# Nanobody mutations against septation protein SpoVG

Target, bacterial septation protein SpoVG: MKVVRMNHLKSNSGGKTAAFFDIQTDDGIIIKGFRIVNGSNGLFISAPDEKGKDGKYYETVTLPKEMKNDLEKLALEEYNKTKG

Starting nanobody binder, numbered sequentially along its chain: DVQLVESGGGLVQPGGSLRLSCAASGFTFSKNVMGWFRQAPGKEREFIGAISTKGLIKYYAISERGRFTISRDNSKNTLYLQMNSLRPEDTAVYYCAAAAEGQAVGGDEADFAYWGQGTLVTVSS

Modelled complex:
């Protein structure tokens, strides 16, 4: 699993989102719209979601928890390398 | 001799459920990312979702989330689509598709090399 694109947001963009990033899985699925978020306890990732017809938000991606944890480490490393 | 054969389509009342199957042969099923598409009458073919080779990662298109679930059984070379809370706008021919091994898949038709002939789902109005 790898980060294939990262778009950094400026600090004055008004939200908690620090960056958007896209991933490619080892077997080739491209998933767009992950976010790096400024939380009260530091940076974390948020999976893509969408608003359904009922007004509720649904995640577009199912990942195992261990894989999501590994992705978080990778994405934050990439964020820090490309910061600026 | 790659073959993908969809089944399980038919007529169903609004609010009903169907489970579609796609039987695969002629390739090593467990090495291919699989996807589902549908085409309603007079519309372009639309991506429903994709599932990783081991079935652990599932990616769904923007619309109709929460009602459809993709799964696979690699021991049976079979891909599934569970459809719940069906509506008349879900009426379409449903297609099973396989990406070539190693092909990047973002949800475009061009990402998929092999296609089934489709199974018709009709949700009565």

Nothing was measured in a lab; every structure and outcome here was a computed prediction.

## Round 1: T53→R/I57→Y/K58→E/Q103→M

In the binder's CDR2, T53 hydrogen-bonded to target D27, I57 packed against target T25, L63 and M67, and K58 paired backbones with target T62. CDR3 residue Q103 grazed target D27 and G28.

The variant was evaluated, and the predicted verdict was detrimental, so the starting design remained the baseline. No reliable binding pose emerged. Larger side chains may have crowded the CDR2 contacts, but no single mutation could be blamed.

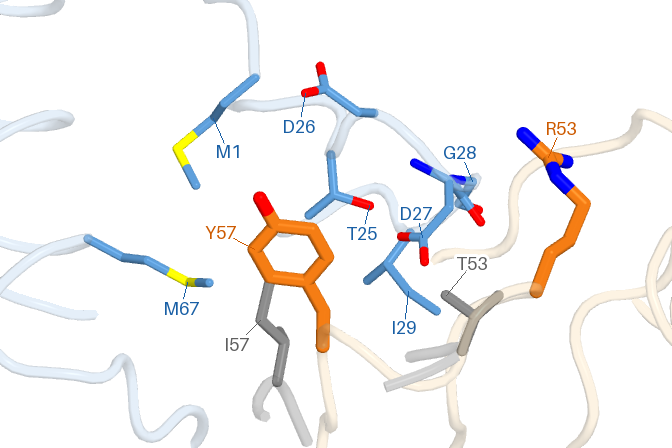
I57→Y and T53→R near target T25, D27 and M67, with old side chains gray, new ones orange and target residues blue. In every panel, a dashed line is a polar contact in that particular model; the discussion ignores those that don't recur across predictions.

## Round 2: T53→Y/I57→F

Binder T53 held target D27, while binder I57 lay against target T25, L63 and M67.

The sequence containing both aromatics was predicted to bind more loosely and was dropped. Its position on the target was uncertain. Two rings may have been too bulky for sites occupied by compact, branched side chains.

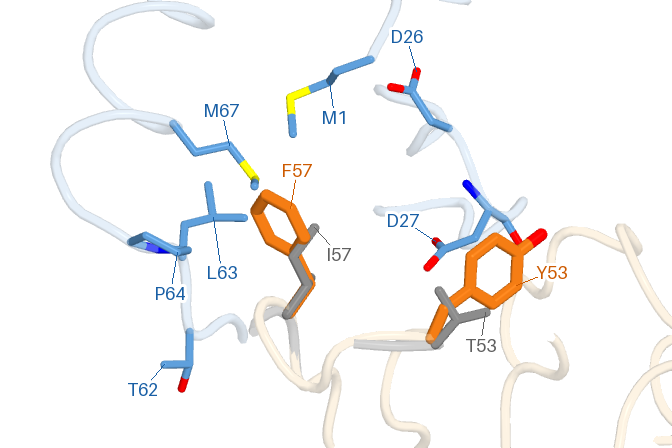
I57→F and T53→Y laid onto the baseline pose, near target D27, L63 and M67.

## Round 3: A104→N

The methyl group of binder A104, in CDR3, rested on target I30.

Predicted affinity was flagged as down, and alanine stayed. The complex could not be modelled with confidence. One possible cost was trading a small nonpolar contact for an amide that needed a hydrogen-bond partner.

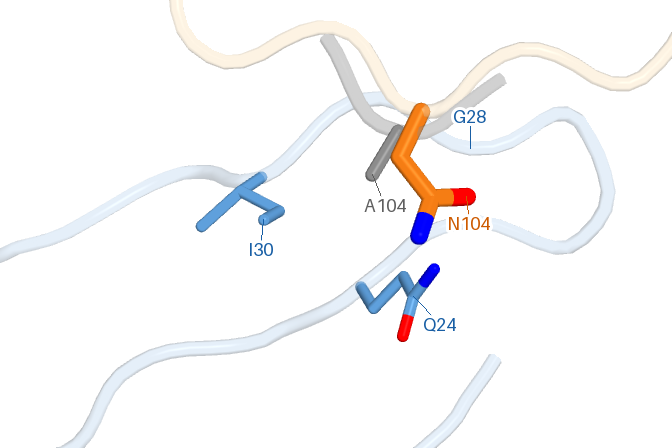
A104→N near target Q24, G28 and I30.

## Round 4: I57→E/V105→Y

Binder I57 covered the largely nonpolar patch of target T25, L63 and M67. In CDR3, V105 made backbone hydrogen bonds with target G28 and I30.

With this pair included, the binder was expected to underperform the baseline, which stood. No dependable pose was found. Placing a charge against leucine and methionine was a plausible penalty, although the tyrosine could also have contributed.

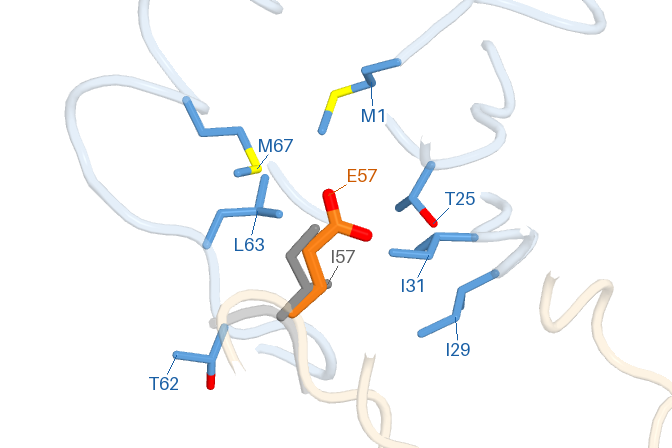
I57→E laid onto the baseline pose, near target T25, L63 and M67.

## Round 5: I57→V/V105→S

The same binder positions received smaller residues: I57, beside target T25, L63 and M67, and V105, backbone-paired with target G28 and I30.

Introducing them lowered predicted binding, and neither was kept. The binding geometry was unresolved. Valine may have underfilled the patch, or serine may have favored the extended CDR3 backbone less.

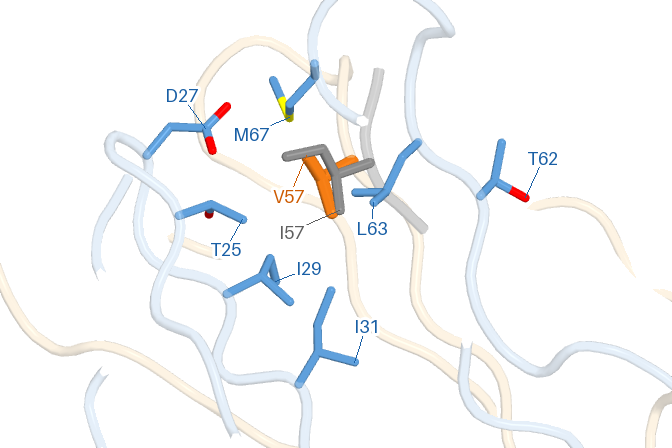
I57→V near target T25, L63 and M67.

## Round 6: K58→I/Y59→L

In CDR2, K58 shared a backbone hydrogen bond with target T62, and Y59 leaned on target I29 and I31.

The computed verdict was beneficial, and this variant became the baseline. Binder I58 preserved the backbone bond, L59 retained only the target I29 contact, and L56 gained packing against target M67. A β-branched residue at 58 may have steadied the paired strand, though the mutations were not tested separately.

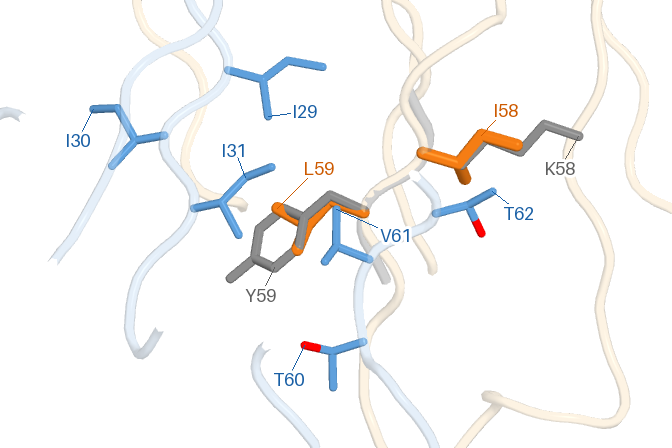
Y59→L and K58→I near target I29, I31 and T62.

## Round 7: A100→E

Binder A100, in CDR3, had no lasting contact with the target.

The sequence containing A100→E was predicted to bind more tightly and was carried forward. Glutamate formed no stable contact either, so the contacts did not explain the gain.

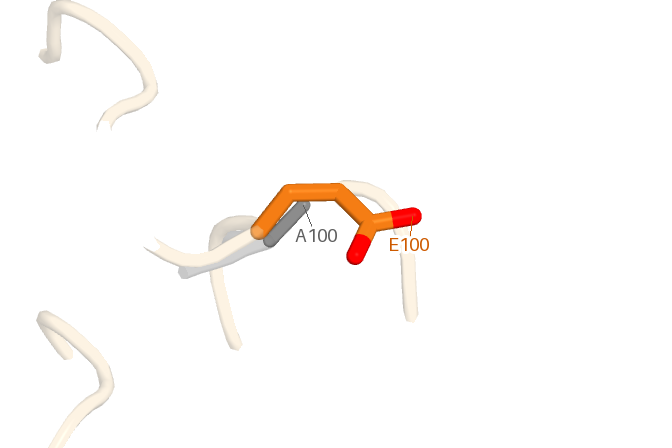
A100→E, with no target residue close enough to draw.

## Round 8: E109→P

Binder E109, further along CDR3, also lacked a consistent target partner.

The affinity prediction came back down, leaving the baseline unchanged. Proline did not engage the target either. It may have restricted the loop's shape, but the contacts offered no explanation.

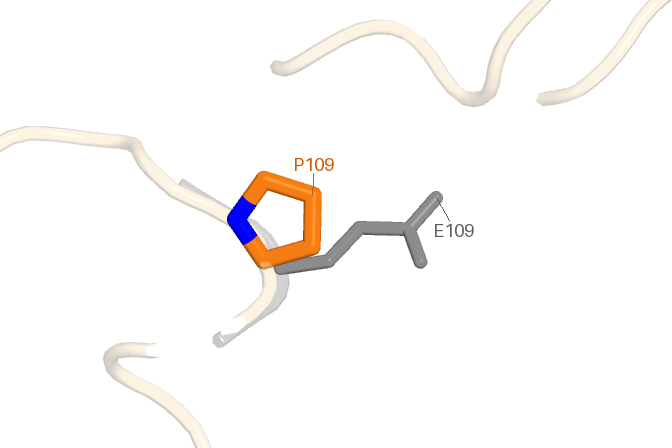
E109→P, with no target residue within drawing range.

## Round 9: A50→V/A104→N/G106→E/E109→P

Binder A50 in CDR2 and E109 in CDR3 had no regular target contacts. Binder A104 packed against target I30, which binder G106 only brushed.

With all four mutations included, the binder was predicted to outbind the baseline, and it took that role. V50 now packed against target I29, while binder L59 lost that contact. N104 hydrogen-bonded to target Q24, and E106 lay across target I30 and formed a salt bridge with target K32. P109 remained unengaged.

A104→N and E109→P had each been unfavorable alone. This suggested that V50, E106 or both outweighed those costs or changed their context.

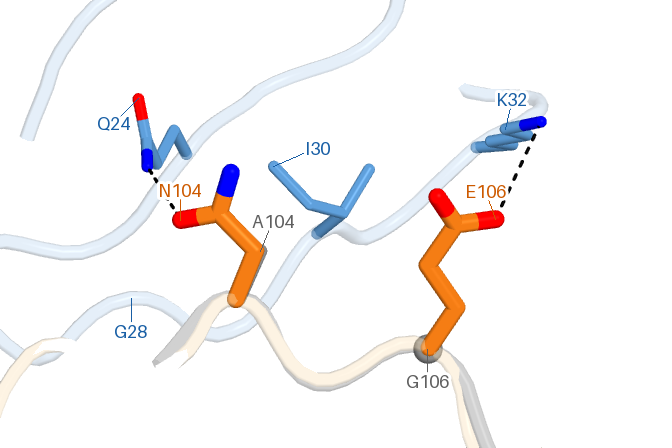
A104→N and G106→E near target Q24, I30 and K32.

## Round 10: V50→I/E106→F

Binder V50 touched target I29, and binder E106 met target I30 and paired with the charge of target K32.

Introducing the larger nonpolar residues reduced computed binding, so the baseline held. I50 still reached target I29, and F106 packed against target I30 and K32 without a salt bridge. Crowding at 50 or a poor match between ring and lysine could have been responsible.

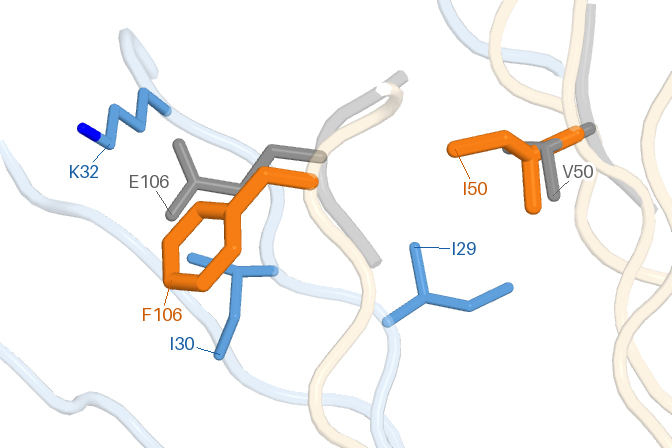
E106→F and V50→I near target I29, I30 and K32.

## Round 11: V50→A/T53→S/N104→Y/E106→D

Binder V50 contacted target I29, T53 bonded to and packed against target D27, N104 bonded to target Q24, and E106 engaged target I30 and K32.

The predicted verdict was strongly detrimental, and the set was discarded. A50 lost target I29, which binder L59 regained. S53 kept the hydrogen bonds but lost the packing, Y104 touched target Q24 without bonding, and D106 scarcely reached its partners. Several small losses may have added up.

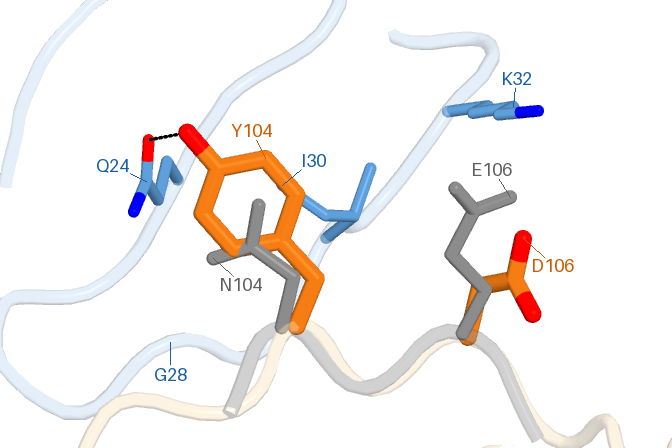
N104→Y and E106→D near target Q24, I30 and K32.

## Round 12: I58→V

Binder I58 both paired backbones with target T62 and packed against it.

The sequence containing I58→V was modelled as binding about as tightly, and the baseline kept isoleucine. Valine preserved both interactions, suggesting that the extra carbon mattered little.

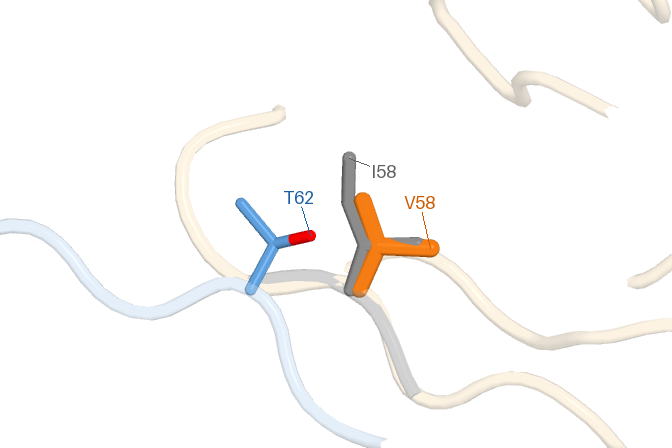
I58→V beside target T62.

## Round 13: I57→F

Binder I57, seated against target T25, L63 and M67, was mutated alone.

Predicted affinity was flagged as sharply down, and isoleucine stayed. F57 touched the same residues plus target M1, but binder I58 lost its packing against target T62. The ring probably disturbed the neighboring strand's fit despite reaching more of the target.

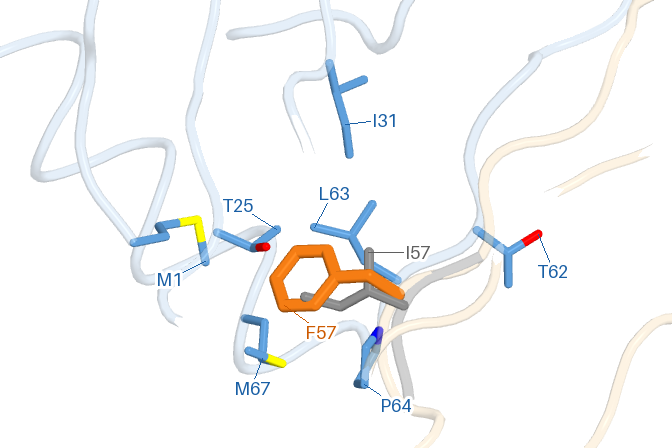
I57→F near target M1, T25, T62, L63 and M67.

## Round 14: T53→N/K54→D/I57→L/I58→Y

Within CDR2, T53 held target D27, I57 met target T25, L63 and M67, and I58 lay along target T62. K54 had no persistent partner.

With these mutations present, the binder was expected to fall far short of the baseline, which was retained. No trustworthy pose resulted. Removing three β-branched residues together may have unsettled CDR2, but individual effects could not be separated.

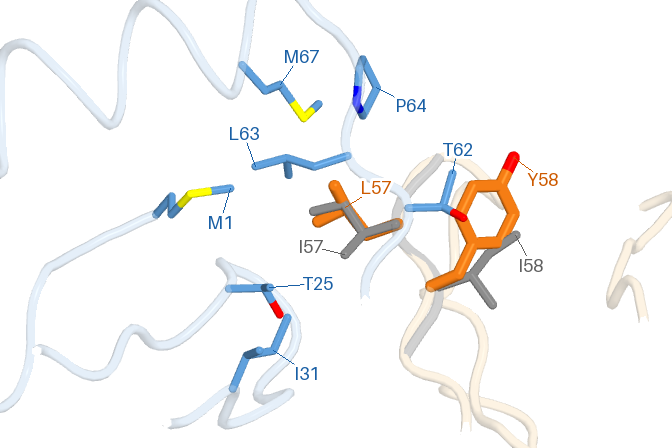
I57→L and I58→Y laid onto the baseline pose, near target T25, T62, L63 and M67.

## Round 15: T53→Y

Binder T53 packed against target D27 and made both backbone and side-chain hydrogen bonds to it.

Introducing tyrosine lowered predicted binding, so threonine remained. Y53 kept the packing and backbone bond but lost the side-chain bond. Its hydroxyl probably sat too far from the backbone to replace threonine's.

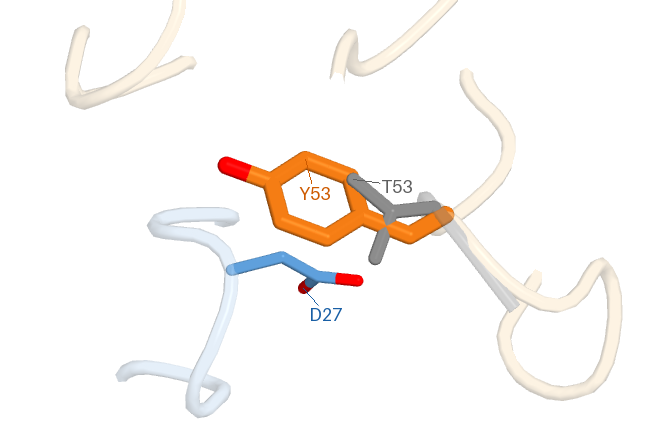
T53→Y beside target D27.

## Round 16: N104→G

The amide of binder N104 hydrogen-bonded to target Q24.

The computed verdict was inconsequential, and asparagine was retained. G104 only skimmed target Q24 and G28. The hydrogen bond apparently added little, or glycine's flexibility made up for its loss.

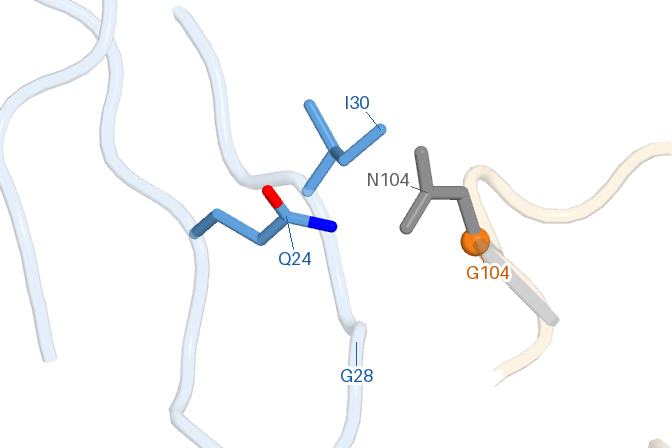
N104→G near target Q24, G28 and I30.

## Round 17: E106→D

Binder E106 rested on target I30 and formed the salt bridge with target K32.

The sequence containing E106→D had essentially unchanged predicted affinity, and glutamate stayed. The shorter aspartate made only marginal contact with either residue, so a direct salt bridge seemed dispensable. This mutation alone was therefore unlikely to explain the large drop in round 11.

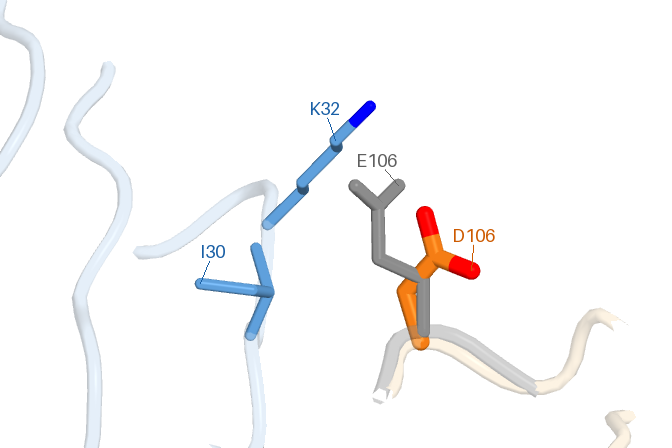
E106→D near target I30 and K32.

## Round 18: V33→Y/L56→F

In CDR1, V33 sat against target D27 and I29. In CDR2, L56 touched target P64 and M67.

The affinity prediction came back far down, and the pair was rejected. The binder could not be placed reliably. Tyrosine may have been too large for the space valine occupied, although both positions had gained bulk.

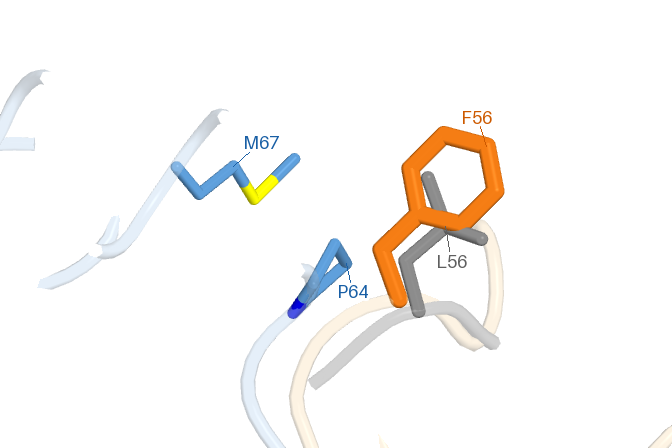
L56→F laid onto the baseline pose, near target P64 and M67.

## Round 19: L56→F

Binder L56, against target P64 and M67, was mutated with V33 left in place.

With only L56→F included, the binder was predicted to track the baseline closely, and leucine was kept. F56 held target P64 but lost target M67. This tolerance pointed to V33→Y, alone or in combination, as the likely source of the loss in round 18.

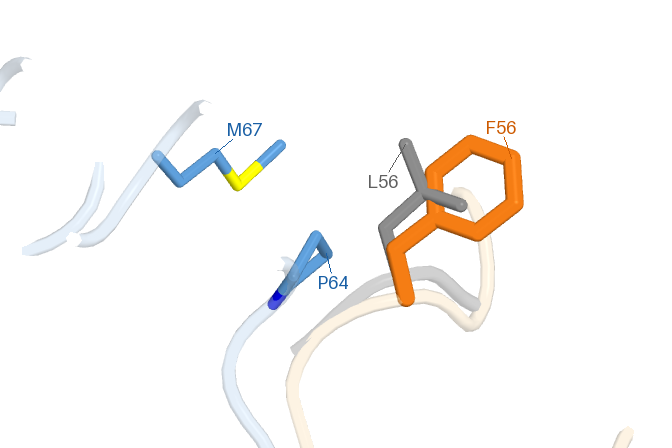
L56→F near target P64 and M67.

## Final design

The best design came from round 9 and carried A50→V/K58→I/Y59→L/A100→E/A104→N/G106→E/E109→P. It was predicted to bind far better than the start, with moderate confidence in the modelled interface.

Final sequence: DVQLVESGGGLVQPGGSLRLSCAASGFTFSKNVMGWFRQAPGKEREFIGVISTKGLIILYAISERGRFTISRDNSKNTLYLQMNSLRPEDTAVYYCAAAEEGQNVEGDPADFAYWGQGTLVTVSS

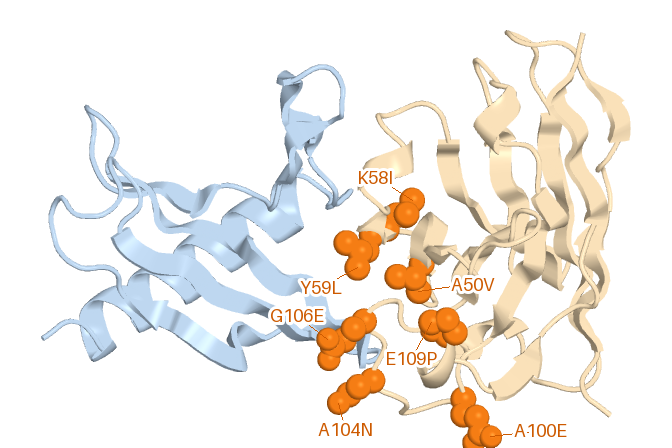
The whole final complex, with the target pale blue, the binder pale orange and side chains that differ from the start as orange spheres.

## What the predictions favored

The modelled interface rested on backbone pairing: binder I58 and Y60 with target T62 and T60, and binder V105 with target G28 and I30. Isoleucine and valine served about equally at 58.

Around that pairing, the predictions favored compact, branched binder side chains: threonine at 53 to hydrogen-bond with target D27, isoleucine at 57 against target T25, L63 and M67, and valines at 33 and 50 against target I29. Support for those two valines came only from combined mutations. Glutamate at binder position 100 helped without an evident contact.

Other binder positions allowed more freedom in the final background: either acidic residue at 106 near target K32, asparagine or glycine at 104, and leucine or phenylalanine at 56. The predictions argued against aromatic rings at 53 and 57, and probably at 33, and against replacing several close-fitting CDR2 residues at once.